Interviewer: The target is protein RRP5 homolog isoform X2 from Eriocheir sinensis, possibly just one domain of it: MDFETMLQGSPNSSAVWIQFVSFHLESAEVDKAKAVARRALQVMDAQEEEERLNVWTVLLRLEVLYGGPESVAEAYREALATNDQLKVHLAMAMVYAESENPWRPRGCTSTCPRSSVRS

The starting design is a 93-residue minibinder: SELEEELAELKQYLKIVKLAIKAIKELIAYDKKELKKAKESGDDSDENEEKIEELEELIKNGKKNIEALKKEKKEVKKEIKEVEKEIEEEEAA

How does it sit?

Designer: Every structure and effect described here is a computed prediction that no measurement has verified. The binder lays two helices against a helical face of the target. On helix 1, I16, L19, A20, A23, I24 and L27 cover a largely nonpolar patch that includes target Y76, H89, L90, A93, M94 and Y96, while D31 forms a salt bridge with target R77. On helix 2, N65 hydrogen-bonds to target Q85 and H89, and A68 and L69 rest against target L86.

Interviewer: Does A23->L impair predicted binding?

Designer: No, it greatly improves predicted binding, and this mutant becomes the current lead. Alanine touches target Y76 and Y96, whereas leucine lies against M92, A93 and Y96. The larger side chain probably fills that hydrophobic space better, outweighing some packing lost by binder L27 and Y30.

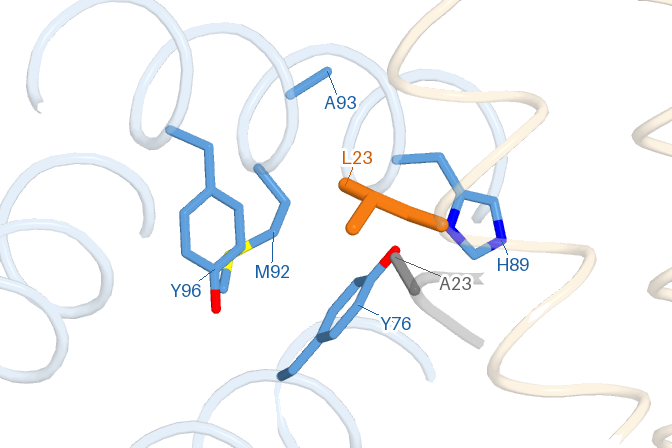
A23->L beside target Y76, H89, M92, A93 and Y96, with the old side chain gray, the new one orange and target residues blue. In every panel, a dashed line is a polar contact in that particular model; the description keeps to bonds found in a majority of the models.

Interviewer: Is the I16->R/L27->A mutant predicted to bind more tightly than the current lead?

Designer: No; predicted binding is far weaker. Binder I16 covers target L90, A93 and M94, but arginine keeps only M94. Alanine at 27 loses target Y76, and the binder shifts. Thinner hydrophobic contact at either site could be responsible.

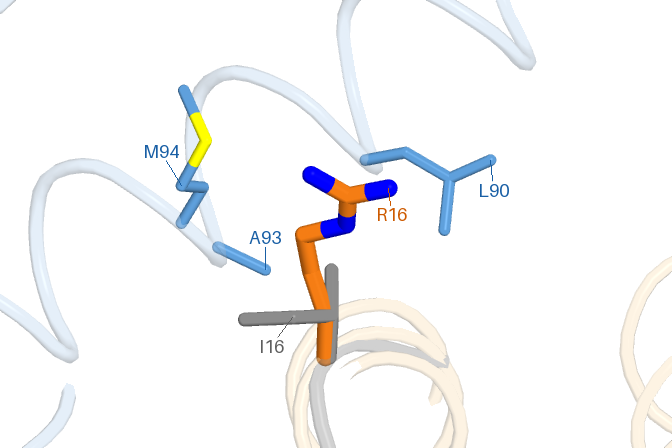
I16->R with target L90, A93 and M94, the old binder overlaid on the new pose.

Interviewer: If L23->Y/N65->S/A68->V/L69->I were made, would modelled binding suffer?

Designer: Yes, it is expected to suffer badly. Tyrosine at 23 keeps target Y96 but loses M92 and A93, perhaps because its ring fits poorly. On helix 2, serine gives up the hydrogen bond to target Q85, valine only grazes target L86, and isoleucine moves to target H89. The binder repositions, and no single edit can be blamed.

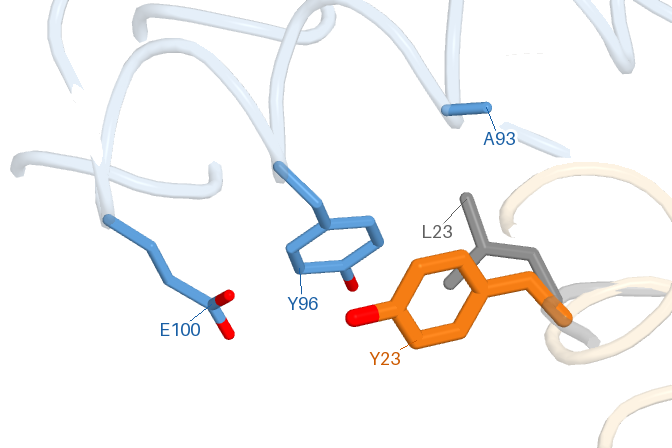
L23->Y with target A93, Y96 and E100, the old binder overlaid on the new pose.

Interviewer: True or false: I16->M/L27->Q/N65->E/E91->Q would boost computed affinity.

Designer: False; predicted affinity falls sharply. The mutant cannot be placed reliably, so there are no new contacts to read. Putting a polar side chain against target Y76, or disturbing the hydrogen bond to target Q85, might contribute.

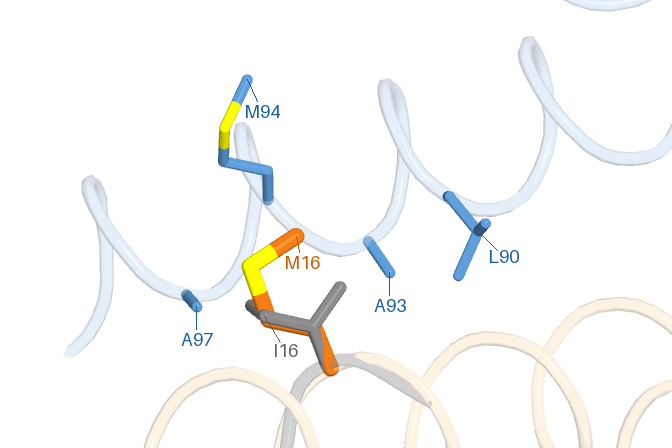
I16->M with target L90, A93, M94 and A97, the mutant overlaid on the earlier pose.

Interviewer: Is A20->F/I24->V expected to strengthen binding?

Designer: No, modelled binding gets much weaker, and no dependable arrangement emerges. In the current lead, A20 nestles against target H89 and L90, and I24 also meets that histidine. A phenyl ring may be too large there, though the valine's effect cannot be separated.

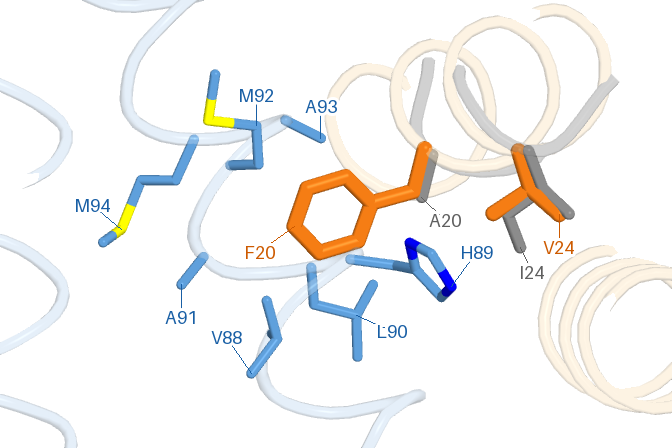
A20->F/I24->V with target residues V88 through M94, the mutant overlaid on the earlier pose.

Interviewer: Would the A68->I/E91->I mutant be predicted to bind less well than the current lead?

Designer: No, comparable binding is expected. Isoleucine at 68 touches target L86 just as alanine does, and binder position 91 has no lasting contact either way. The added bulk finds no new partner, and neither edit is kept.

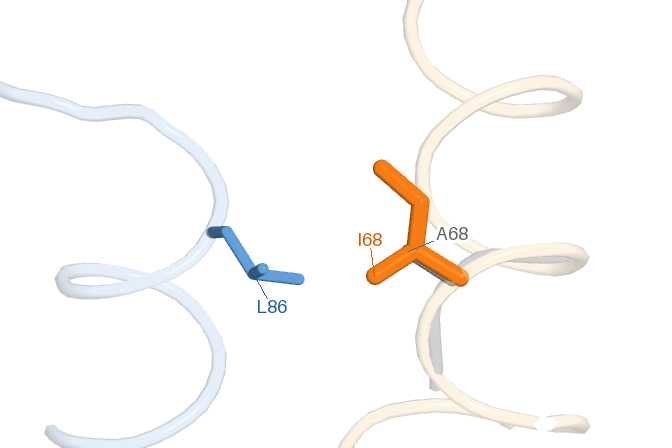
A68->I with target L86, the old binder overlaid on the new pose.

Interviewer: Does I24->A impair modelled binding?

Designer: Yes, predicted binding is impaired. Alanine still reaches target H89, but binder N65 loses its packing against target L86. With these neighbours, the smaller side chain may support the interface less well.

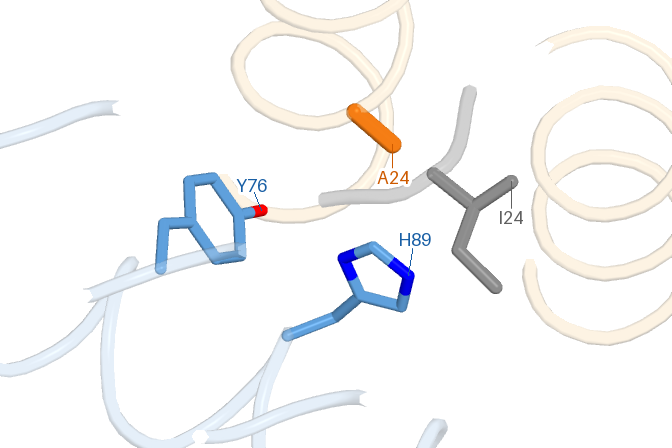
I24->A with target Y76 and H89.

Interviewer: Is Y13->E/I16->T/L23->I/D31->A expected to bind more tightly than the current lead?

Designer: No; computed binding is far weaker, with no trustworthy placement. The edits make binder position 16 more polar, change the branching at 23 and remove the charge paired with target R77. Any of these could matter.

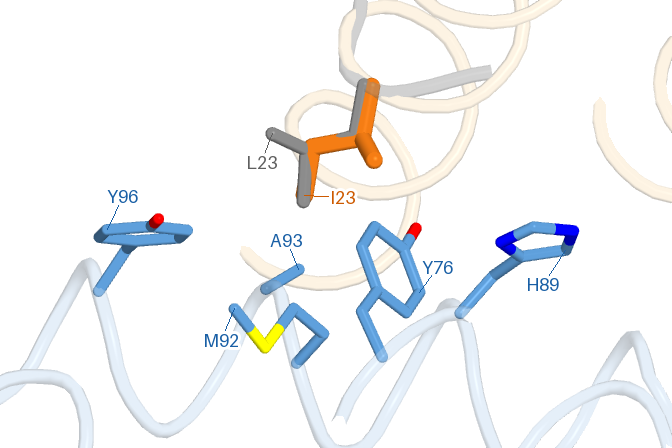
L23->I with target Y76, H89, M92, A93 and Y96, the mutant overlaid on the earlier pose.

Interviewer: If I24->T/L27->F were made, would computed binding suffer?

Designer: No, it is predicted to hold steady. Threonine adds a hydrogen bond to target H89, and phenylalanine extends beyond target Y76 to V72 and M92. However, the binder shifts and its L23 loses target M92, so gains and losses may cancel.

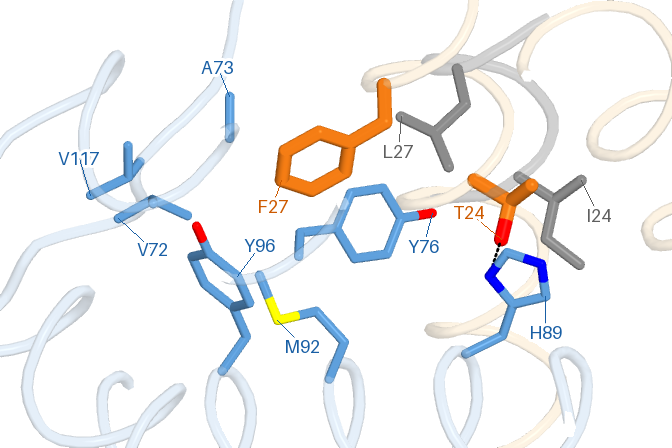
I24->T/L27->F with target residues including V72, Y76, H89 and M92.

Interviewer: True or false: L27->F/L69->F would boost modelled affinity.

Designer: False; predicted affinity stays level. The ring at 27 adds target A73, R77 and L80 to Y76, and the ring at 69 adds target H89 to L86 and L90. Binder A20 loses target L90. Touching more residues need not mean a better fit, and the current lead still carries only A23->L.

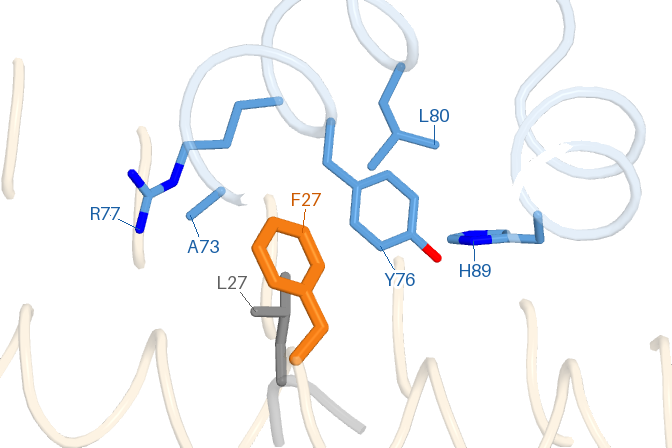
L27->F with target A73, Y76, R77, L80 and H89.

Interviewer: Is D31->N/K37->E/E49->K/L58->Y expected to strengthen binding?

Designer: Yes, it strengthens predicted binding, and all four edits join the current lead. Binder L58 has no stable contact beforehand, but tyrosine lies against target R77 and hydrogen-bonds to its backbone. Asparagine at 31 replaces the salt bridge to that arginine with a hydrogen bond. Binder positions 37 and 49 stay off the target, so the arginine site is the likeliest explanation, although no edit is isolated.

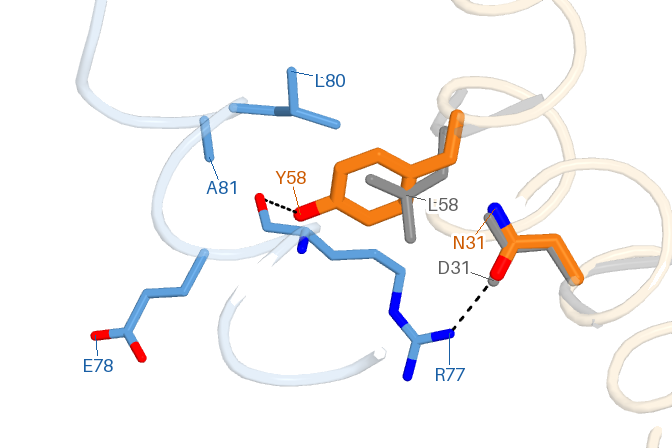
D31->N/L58->Y with target R77, E78, L80 and A81, the old binder overlaid on the new pose.

Interviewer: Would the E79->Y mutant be predicted to bind less well than the current lead?

Designer: No, similar binding is expected. This helix 2 glutamate pairs with target R118, while tyrosine finds no regular partner. That salt bridge apparently contributes little.

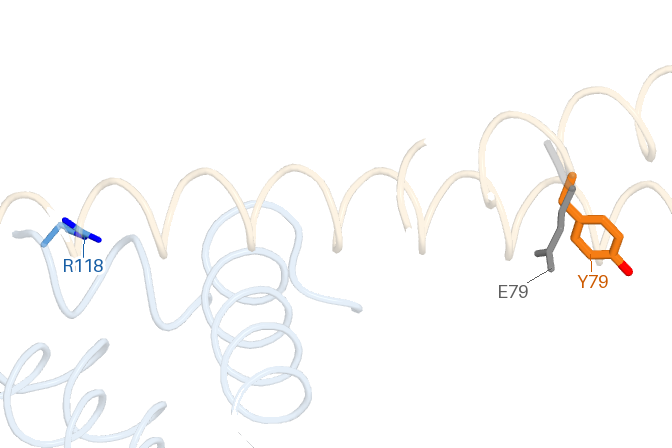
E79->Y with target R118.

Interviewer: Does N31->G/N65->F impair computed binding?

Designer: Yes, predicted binding is severely impaired. Glycine drops the hydrogen bond to target R77 and may loosen the helix. Phenylalanine still touches target Q85, L86 and H89 but cannot supply asparagine's hydrogen bonds. The binder moves, plausibly because both polar anchors are gone.

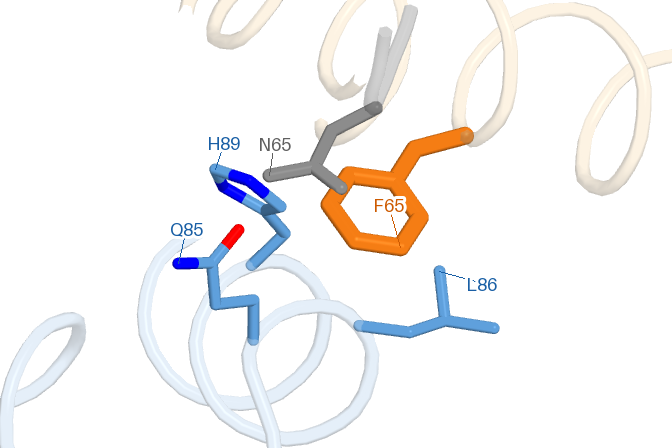
N65->F with target Q85, L86 and H89.

Interviewer: Is the L27->A/Y30->P mutant predicted to bind more tightly than the current lead?

Designer: No; modelled binding is weaker. Position 27 loses target Y76, position 30 loses target A73, and the displaced binder gives up its N31 hydrogen bond to target R77. Both the lost packing and proline's tendency to disrupt helices could contribute.

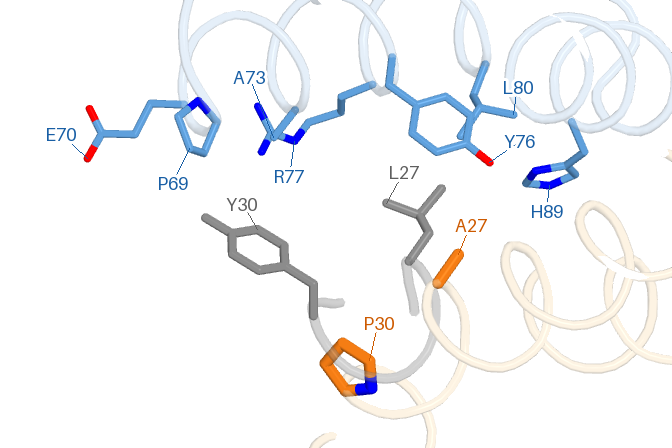
L27->A/Y30->P with target residues including A73, Y76, R77 and H89.

Interviewer: If L10->I were made, would predicted binding suffer?

Designer: No, it is expected to hold steady. This helix 1 leucine touches target R114 and isoleucine does not, which suggests the contact is dispensable.

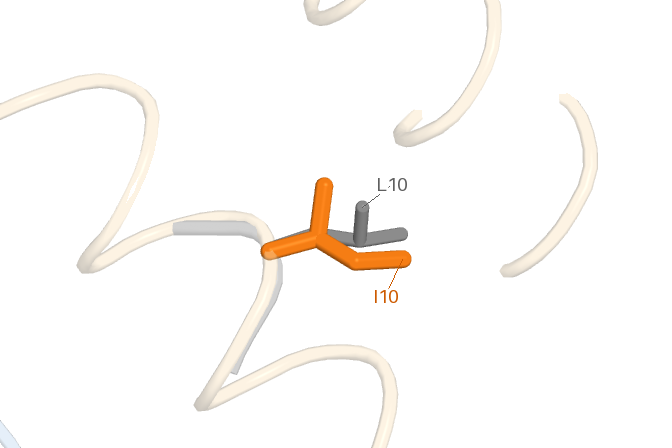
L10->I, the old binder overlaid on the new pose, with no target residue near enough to draw.

Interviewer: True or false: Y30->E would boost predicted affinity.

Designer: False; computed affinity stays level. Glutamate loses the tyrosine's contact with target A73. As the binder shifts, its N31 lets go of target R77 while its L69 picks up target L90. The ring at 30 seems inessential, but the current lead stands.

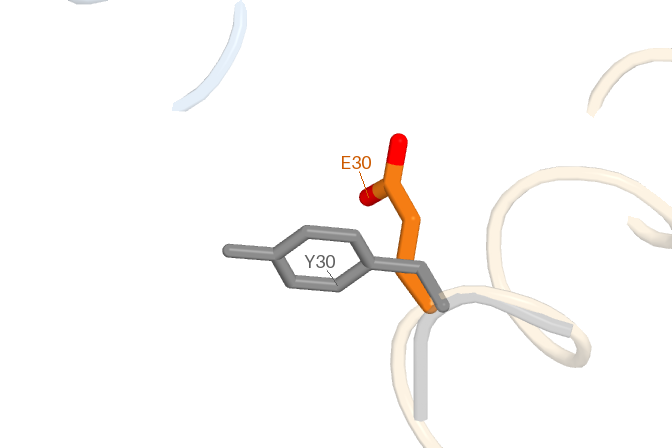
Y30->E, the old binder overlaid on the new pose, with no target residue near enough to draw.

Interviewer: Does I24->A/N65->D strengthen modelled binding?

Designer: Yes, predicted binding strengthens, making this the current lead. Alanine stays against target H89. Aspartate keeps a hydrogen bond to that histidine, though it loses the one to target Q85, and binder L69 now reaches the histidine too. Since I24->A alone hurts in the earlier design, its effect appears to depend on context. Aspartate may suit the histidine, with alanine leaving room, but N65->D is never tested alone.

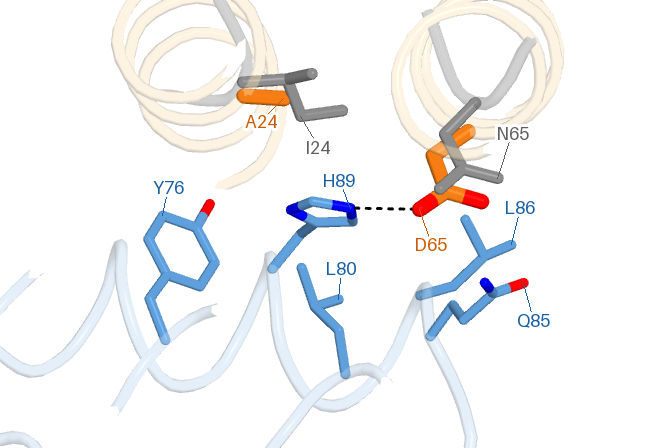
I24->A/N65->D with target Y76, L80, Q85, L86 and H89.

Interviewer: Would the Y13->F mutant be expected to bind less well than the current lead?

Designer: No, comparable binding is predicted. Either ring on helix 1 rests against target L90, and phenylalanine also meets target C112. The hydroxyl seems to matter little.

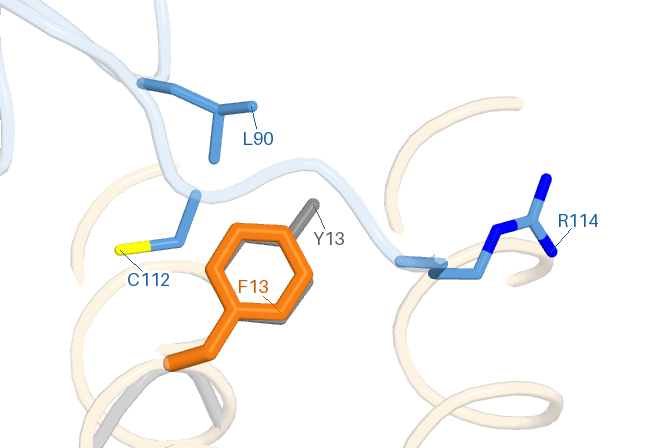
Y13->F with target L90, C112 and R114, the old binder overlaid on the new pose.

Interviewer: Is Y13->R/I16->M/V17->F/Y30->W expected to impair binding?

Designer: No; predicted binding is left intact. Arginine leaves target L90, but phenylalanine at 17 covers it. Methionine spreads from target M94 to A93 and A97, and tryptophan from target A73 to P69 and E70. This broader coverage brings no net gain, so the edits are not kept.

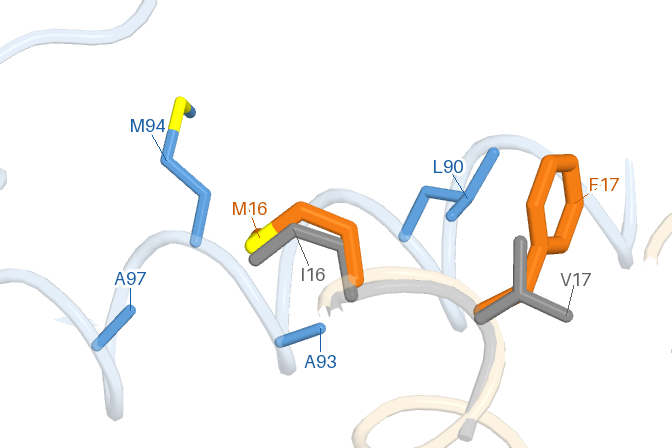
I16->M/V17->F with target L90, A93, M94 and A97, the old binder overlaid on the new pose.

Interviewer: Which design comes out best overall?

Designer: The one carrying A23->L/I24->A/D31->N/K37->E/E49->K/L58->Y/N65->D. Its interface is modelled with confidence, and it is predicted to bind far better than the start. Its sequence is: SELEEELAELKQYLKIVKLAIKLAKELIAYNKKELKEAKESGDDSDENKEKIEELEEYIKNGKKDIEALKKEKKEVKKEIKEVEKEIEEEEAA

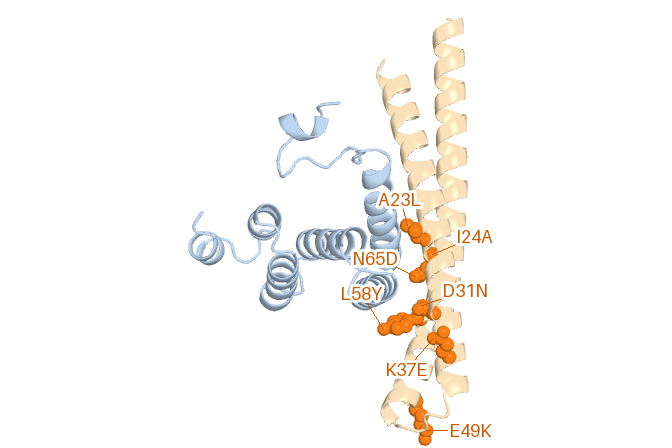
The whole final complex, with the target pale blue, the binder pale orange and side chains that differ from the start as orange spheres.

Interviewer: What does this target want from a binder?

Designer: The predictions favor a hydrophobic stripe along helix 1. Leucine at 23, against target M92, A93 and Y96, has the clearest support. Around it, they favor sizeable nonpolar side chains at binder positions 16 and 27 and probably a small one at 20. Binder L19, A68 and L69 complete the packing.

They also favor polar partners at two sites. Target R77 takes tyrosine at binder position 58, a hydrogen bond from binder N31 and a salt bridge from binder E34. Target H89 takes a short hydrogen-bonding side chain at binder position 65, best as aspartate paired with alanine at 24.

Shrinking binder position 24 on its own is disfavored. So, on evidence from combined edits, are rings at 20, 23 or 65, polar residues at 16, alanine or glutamine at 27, and helix breakers at 30 or 31. Binder positions 10, 13, 79 and 91 tolerate some change, and extra bulk at 27, 30, 68 or 69 brings no predicted benefit in the combinations tried.